The target is a cytokinin riboside 5'-monophosphate phosphoribohydrolase from Alphaproteobacteria, or possibly one domain of it. Its binding site was largely helical, combining exposed nonpolar side chains with lysines and acidic residues. A 63-residue minibinder lay against it with two helices. All structures and binding effects described here came from computation, without any laboratory test.

Target sequence: MIKNFKDINLCVFCGSKKGISSDYEKMSIELGKIIAKNNIKLIYGGGEEGLMGVLANSVLYNGGTVEGILPSFFPKPSFQSQLFKLTVVKNMSERKDKFIGISDAFCILPGGIGTLDEFFEIITQKQLKIHNKPIILVNWKGYWNKLMDSMIFLEKSGFFHIPIRNLFTTVEMTYEILPVVSKEIIYK

Starting binder: NEEIRKEMEELDEKEAELHKEMKKLHEYMDNNDYDEEDKEEFDEMMDEPFEVLGEWLELKKKL

This is the structural model for those sequences.
């Protein structure tokens, strides 16, 4: 357990479905254990389904804290734990602002269109210098390889304002996330 | 501060070696039958790199 990680808010974006392999679910459970064991607060979209629900459940089950940021027009999760807080916002713009305002770092697990939307939102805002927080893309078993190839193509085509390597860090395994986050966060 | 930075570099190297060993074990568990005792052993191994990271963070505070 790393006692120096107290008060780190890690925002995680991931699939609202479990995917085609039980390995995605195992990865999410593993990350939830790491978050809880290191006293990190999970910030997430507030849903209960898919990998997102698996992750939130894993953190709560292992005694960690979770905050969901949910638009008022989405179904509320049924988690019954004093370690779970739900923050309801009026719209997607407020939700976006809340993610950035309360999170110290962002982590992207495997997922679909909604996960990509969230990922591109936070890297766009980093490019615009609205924030300079660590963004970790978990390329577990090469899941994001084709996305990375596409993004490299866009960069080589001249449509990026900042090199892609300055926007986010790629890791392969869950246990690599916290070292990268910790080393990229600057203390004064 | 040069001595502190040197110690941090040594901890970075130790962390990298631990991650290599964890990757090997993870690949073994992916390709072989394993039980709950094997999973507990892997979970305990994960503590070592986080302990190394904790030492690194304490040194960073001194810079």
């Amino acid at each position: 357990m790393i006692k120096n990680f107290k008060d780190i808010n890690l925002c995680v974006f991931c699939g609202s479905k479990k995917g085609i392999s039980s390995d995605y679910e195992k990865m999410s459970i593993e990350l939830g254990k790491i978050i809880a064991k290191n006293n990190i607060k999970l910030i997430y979209g507030g849903g209960e389904e898919g990998l997102m629900g698996v992750l939130a459940n894993s953190v709560l089950y292992n005694g960690g804290t979770v905050e969901g940021i949910l638009p008022s027009f989405f179904p509320k999760p049924s988690f019954q734990s004093q370690l779970f807080k739900l923050t309801v916002v009026k719209n997607m713009s407020e939700r976006k602002d809340k993610f950035i305002g309360i999170s110290d770092a962002f982590c992207i697990l495997p997922g679909g269109i909604g996960t990509l939307d969230e990922f591109f939102e936070i890297i766009t805002q980093k490019q615009l210098k609205i924030h300079n927080k660590p963004i970790i893309l978990v390329n577990w078993k090469g899941y994001w390889n084709k996305l990375m190839d596409s993004m490299i193509f866009l960069e080589k085509s001249g449509f990026f304002h900042i090199p892609i390597r300055n926007l986010f860090t790629t890791v392969e395994m869950t246990y690599e996330i916290l070292p990268v986050v910790s080393k990229e966060i600057i203390y004064k | 501060n040069e001595e502190i930075r040197k110690e941090m570099e040594e901890l970075d190297e130790k962390e990298a070696e631990l991650h290599k060993e964890m990757k090997k074990l993870h690949e073994y568990m992916d390709n072989n039958d394993y039980d709950e005792e094997d999973k507990e052993e892997f979970d305990e191994m994960m503590d070592e790199p986080f302990e190394v990271l904790g030492e690194w963070l304490e040194l960073k505070k001194k810079l």

## Candidate 1: K23A

The binder mutation K23A left predicted affinity essentially unchanged. In helix 1, K23 had formed a salt bridge with target E172 and a backbone hydrogen bond to target Y175. Alanine kept only the hydrogen bond, suggesting that the bridge contributed little. The starting design was retained.

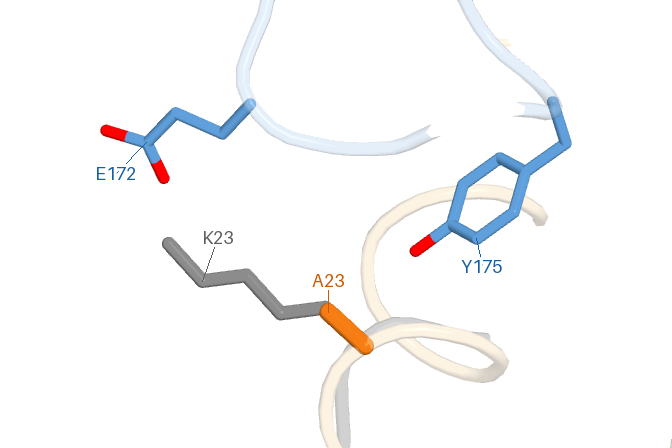
K23A near target E172 and Y175, with the old side chain gray, the new one orange and target residues blue. Only one of the repeated predictions is pictured each time, with dashes for its possible hydrogen bonds; the text counts only contacts that most of the models share.

## Candidate 2: K23M

With K23M, the modelled interaction got weaker, and the binder could not be placed reliably. Since alanine had been tolerated, the lost charge was an unlikely explanation. A long nonpolar side chain may have been ill suited beside target E172.

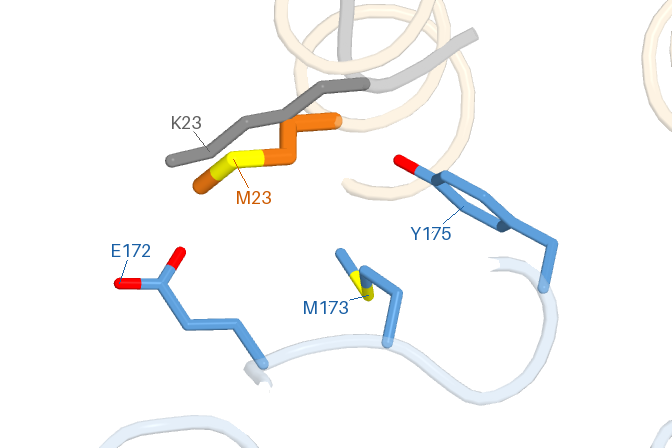
K23M with target E172, M173 and Y175.

## Candidate 3: F42Y

F42Y, in helix 2, outperformed the starting design in silico and became the best design so far. The phenylalanine had rested against target Y175, whereas tyrosine lay against target E30 and hydrogen-bonded to it. The added hydroxyl probably helped by giving that carboxylate a partner.

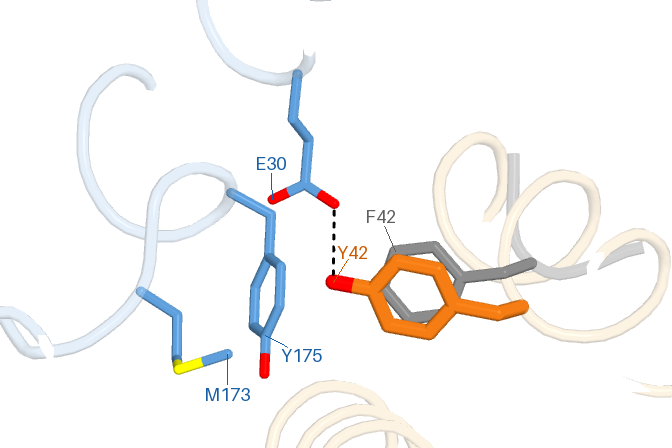
F42Y among target E30, M173 and Y175.

## Candidate 4: H26E

Predicted affinity fell with H26E. In helix 1, histidine had touched target W140 and M173. Glutamate kept M173, lost W140 and brought a negative charge close to target E30. Repulsion and poorer packing plausibly outweighed a new contact between binder K60 and target Y187, and H26 stayed.

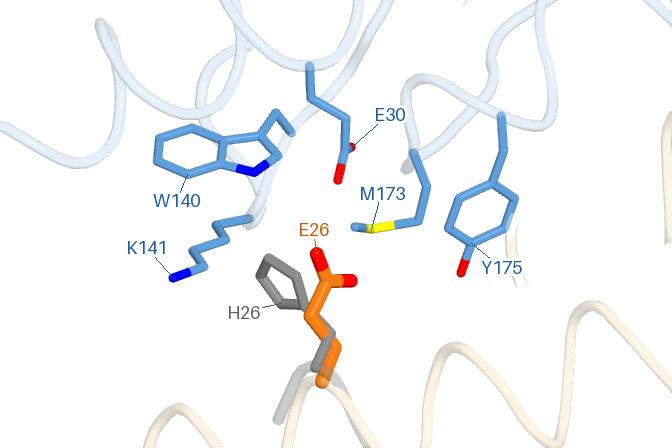
H26E amid target E30, W140, K141, M173 and Y175.

## Candidate 5: M22L and L53E

Together, M22L and L53E underperformed in silico, yielding no trustworthy binding arrangement. M22 in helix 1 had contacted target Y175, and L53 in helix 2 had covered target F5 and P179. A carboxylate on that nonpolar patch could be costly, but this candidate alone could not separate the mutations.

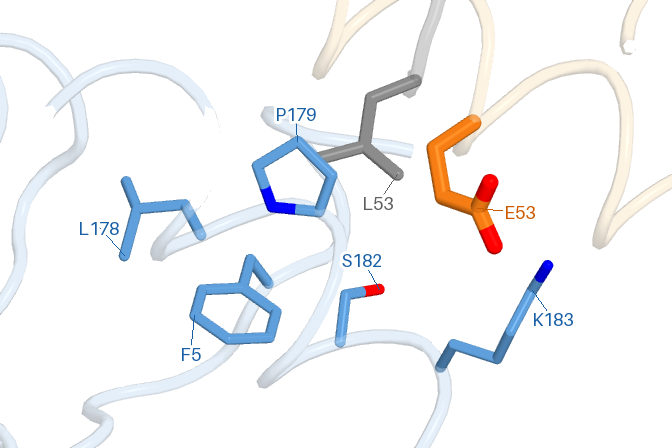
L53E near target F5, L178, P179, S182 and K183.

## Candidate 6: E15H

E15H made the modelled interaction much weaker. In helix 1, glutamate had leaned on target P179 while forming a salt bridge with target K183. Histidine lacks the negative charge, which may explain why no dependable placement emerged.

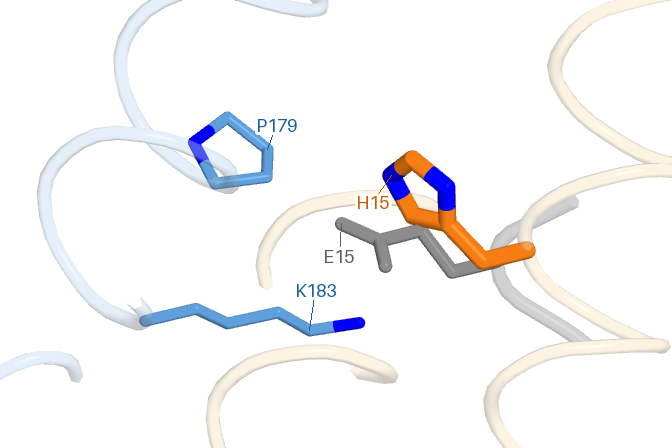
E15H beside target P179 and K183.

## Candidate 7: E15S

Predicted affinity fell sharply with E15S, and the binder's position was again uncertain. Serine is short and neutral, a poor substitute against either target P179 or K183. Similar results with a ring and a small side chain pointed to glutamate's charge and reach, rather than to crowding.

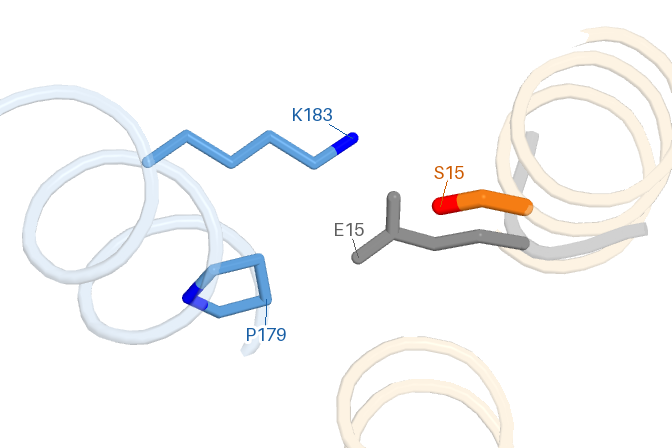
E15S alongside target P179 and K183.

## Candidate 8: L53A and L57A

The modelled interaction got weaker when L53A and L57A were combined in helix 2. The leucines had together covered target F5, P179, S182 and I186. A53 touched target P179 and K183, while A57 only grazed N4 and S182. Binder F50 shifted from target I34 toward F5 and P179, and binder H19 lost its backbone hydrogen bond to target Y175. Reduced nonpolar bulk probably unsettled the fit, though neither mutation was isolated.

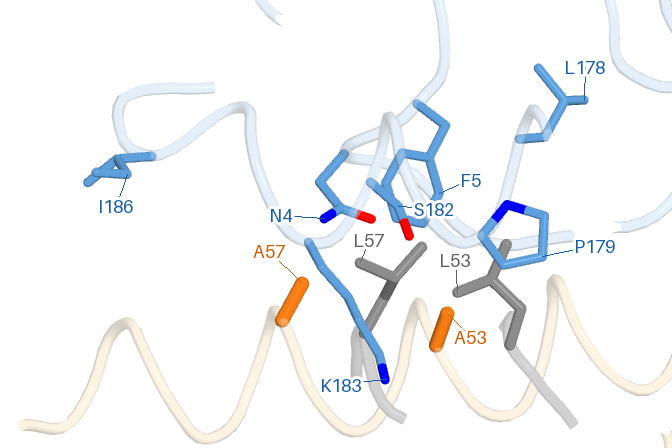
L53A and L57A facing target N4, F5, L178, P179, S182, K183 and I186.

## Candidate 9: E15M and D30S

The pair E15M and D30S underperformed by a wide margin in silico and produced no reliable complex. Both removed helix 1 acids that had paired with target lysines, E15 with K183 and D30 with K141. The result fitted a need for charge at position 15, although D30S may have contributed.

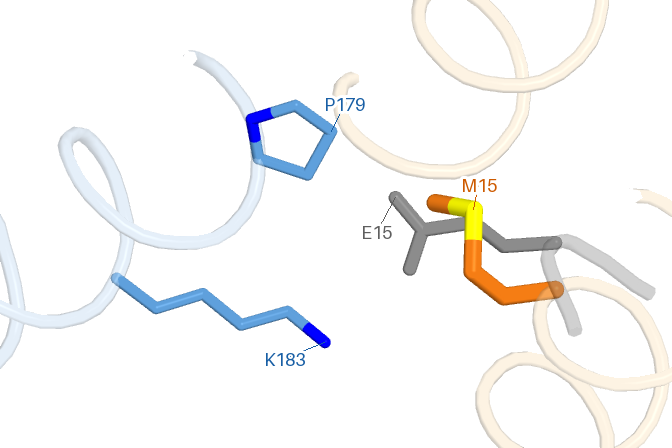
E15M next to target P179 and K183.

## Candidate 10: D47N and L53W

Combining D47N and L53W in helix 2 caused a steep fall in predicted affinity, with the binder's placement unresolved. Asparagine could not reproduce the salt bridge from D47 to target K37, and tryptophan may have been too large for leucine's place against target F5 and P179. Either could have been responsible.

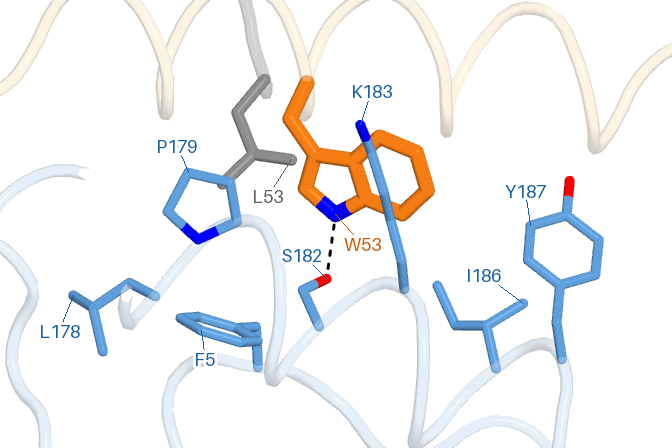
L53W among target F5, L178, P179, S182, K183, I186 and Y187.

## Candidate 11: D30P

D30P underperformed the best design so far in silico. Aspartate had paired with target K141, despite lying near the like-charged target D23. Proline made a backbone hydrogen bond to target K26 instead. The lost salt bridge may have mattered, as may proline's tendency to distort a helix.

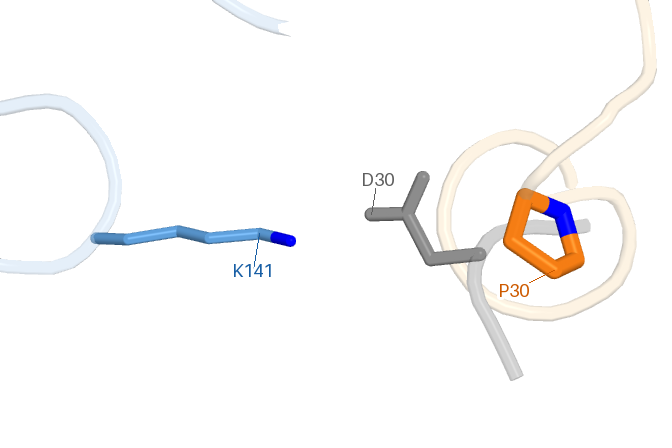
D30P near target K141.

## Candidate 12: F50Q

Under F50Q, the modelled interaction got weaker. The helix 2 phenylalanine had nestled among target I34, Y175 and L178. Glutamine instead touched target N38 and hydrogen-bonded to the backbone of Y175, while neighbouring binder contacts rearranged. The new polar bond apparently could not replace a ring buried among hydrophobic side chains.

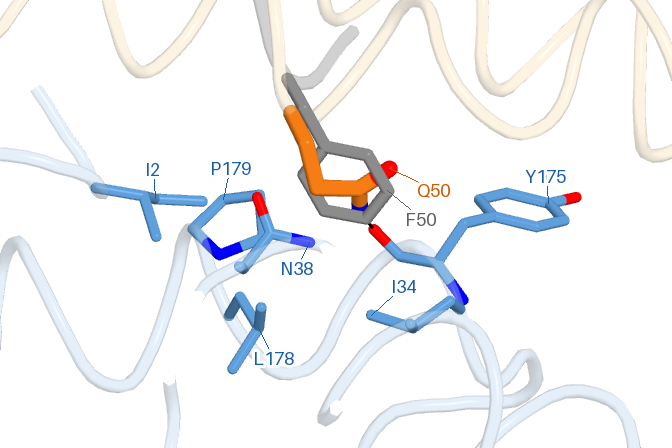
F50Q amid target I2, I34, N38, Y175, L178 and P179.

## Candidate 13: M22L

Predicted affinity rose with M22L alone, which joined F42Y in the best design so far. Leucine met target Y175 just as methionine had, so the direct contact did not explain the gain. Elsewhere, binder M46 gained target Y175 and binder F50 gained target M1, while contacts with target W140 and F5 were lost. The less flexible leucine may have settled the packing. This result also implicated L53E in candidate 5.

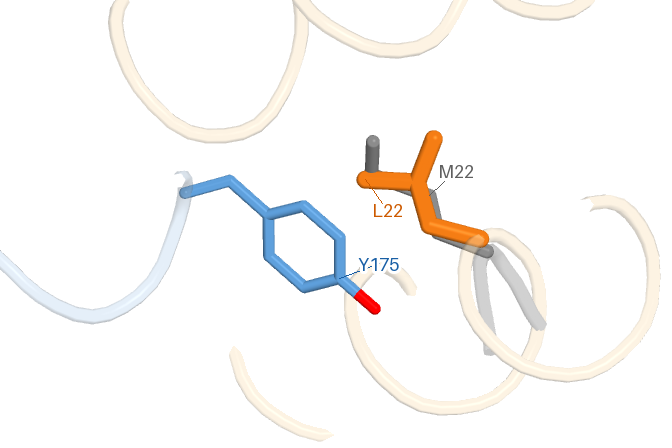
M22L against target Y175.

## Candidate 14: D12K

D12K brought a large fall in predicted affinity. In helix 1, aspartate had formed a salt bridge with target K183, whereas lysine found no lasting partner. The reversal probably turned attraction into repulsion, and together with the E15 variants it suggested that K183 favored acidic neighbours.

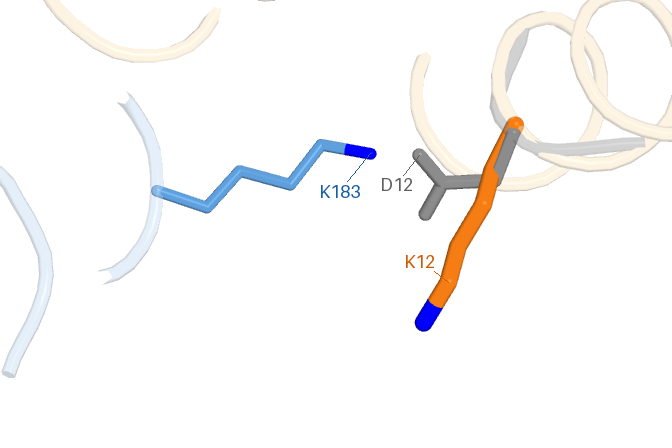
D12K beside target K183.

## Candidate 15: F50Y and L57M

F50Y with L57M underperformed in silico. Tyrosine kept much of phenylalanine's packing and hydrogen-bonded to the backbone of target Y175, but binder M46 lost target I34 and Y175. M57 kept target I186 while exchanging F5 and S182 for N4. As with F50Q, a polar group may have disturbed the packing around position 50, although L57M could equally have been the cause.

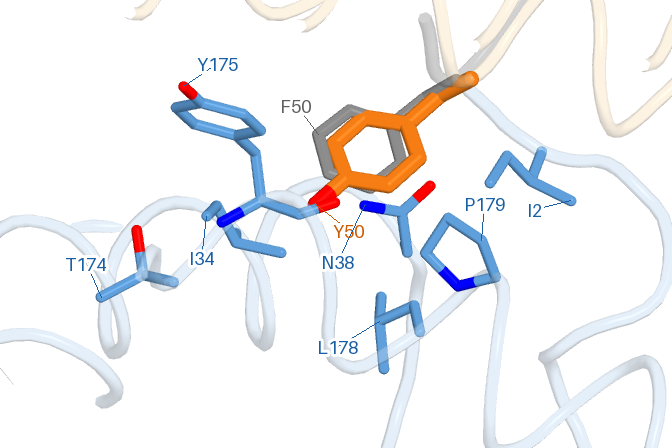
F50Y among target I2, I34, N38, T174, Y175, L178 and P179.

## Candidate 16: H26Y and M46L

The modelled interaction got stronger with H26Y and M46L, and both were carried forward. Y26 still contacted target M173, and L46 in helix 2 retained target E30, I34 and Y175, while binder F50 lost target M1 and I2. The contacts offered no clear explanation. Better shape matching was possible, but neither mutation could be credited separately.

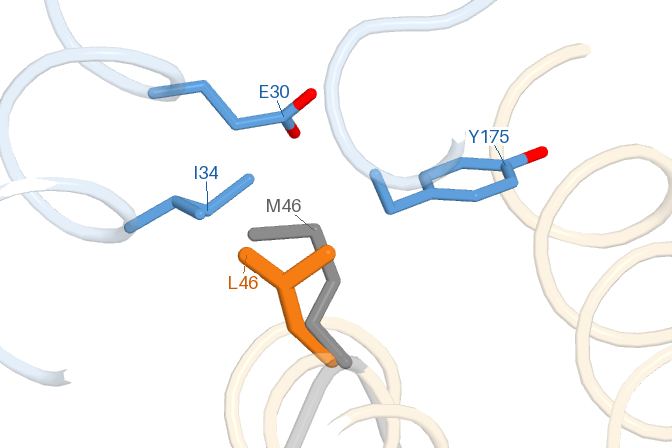
M46L facing target E30, I34 and Y175.

## Candidate 17: W56Y and K60H

With W56Y and K60H in helix 2, predicted affinity rose, and both were kept. Y56 preserved tryptophan's packing against target K183 and Y187 and added a hydrogen bond to Y187. H60 touched Y187 as well as target I186, which lysine had already reached, and binder L53 gained target L178. Fuller engagement of Y187 probably helped, though each mutation's share was unknown.

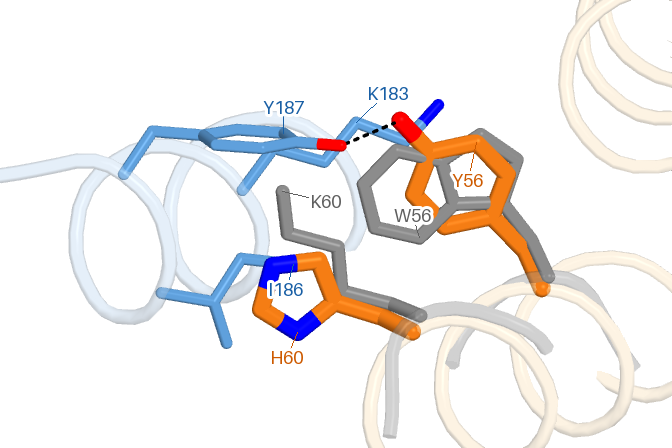
W56Y and K60H with target K183, I186 and Y187.

## What the predictions favor

The best design overall was candidate 17, carrying M22L, H26Y, F42Y, M46L, W56Y and K60H. It far outperformed the starting design in silico, and its interface was predicted with confidence.

Final binder: NEEIRKEMEELDEKEAELHKELKKLYEYMDNNDYDEEDKEEYDEMLDEPFEVLGEYLELHKKL

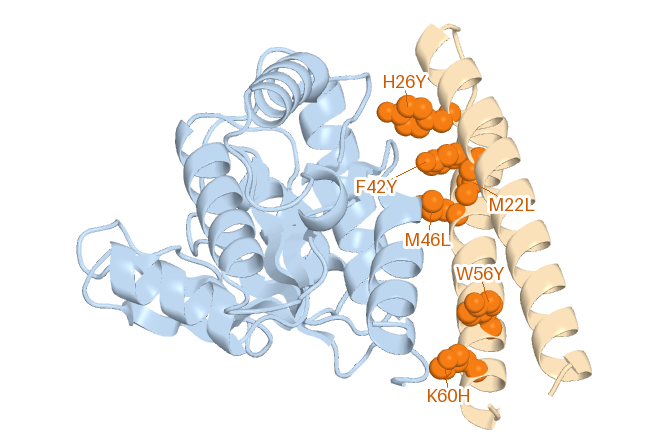
The whole final complex, with the target pale blue, the binder pale orange and side chains that differ from the start as orange spheres.

The predictions favored a nonpolar centre, with binder L22, L46 and F50 around target Y175, and L53 and L57 covering target L178, P179, F5 and I186. At the edges, they favored rings able to hydrogen-bond: binder Y42 with target E30, and Y56 with target Y187, supported by H60. Binder Y26 lay on target M173 and, in the final model, also hydrogen-bonded to W140.

Acids at binder positions 12 and 15, facing target K183, appeared especially important. The case for D30 and D47, opposite target K141 and K37, was less direct, while the salt bridge from binder K23 seemed dispensable.

The predictions argued against removing or reversing the charges near target K183, and against methionine at binder position 23, an acid at 26, proline at 30 and glutamine at 50. Evidence from paired mutations also counselled against making position 53 charged or much larger, or shrinking 53 and 57 together.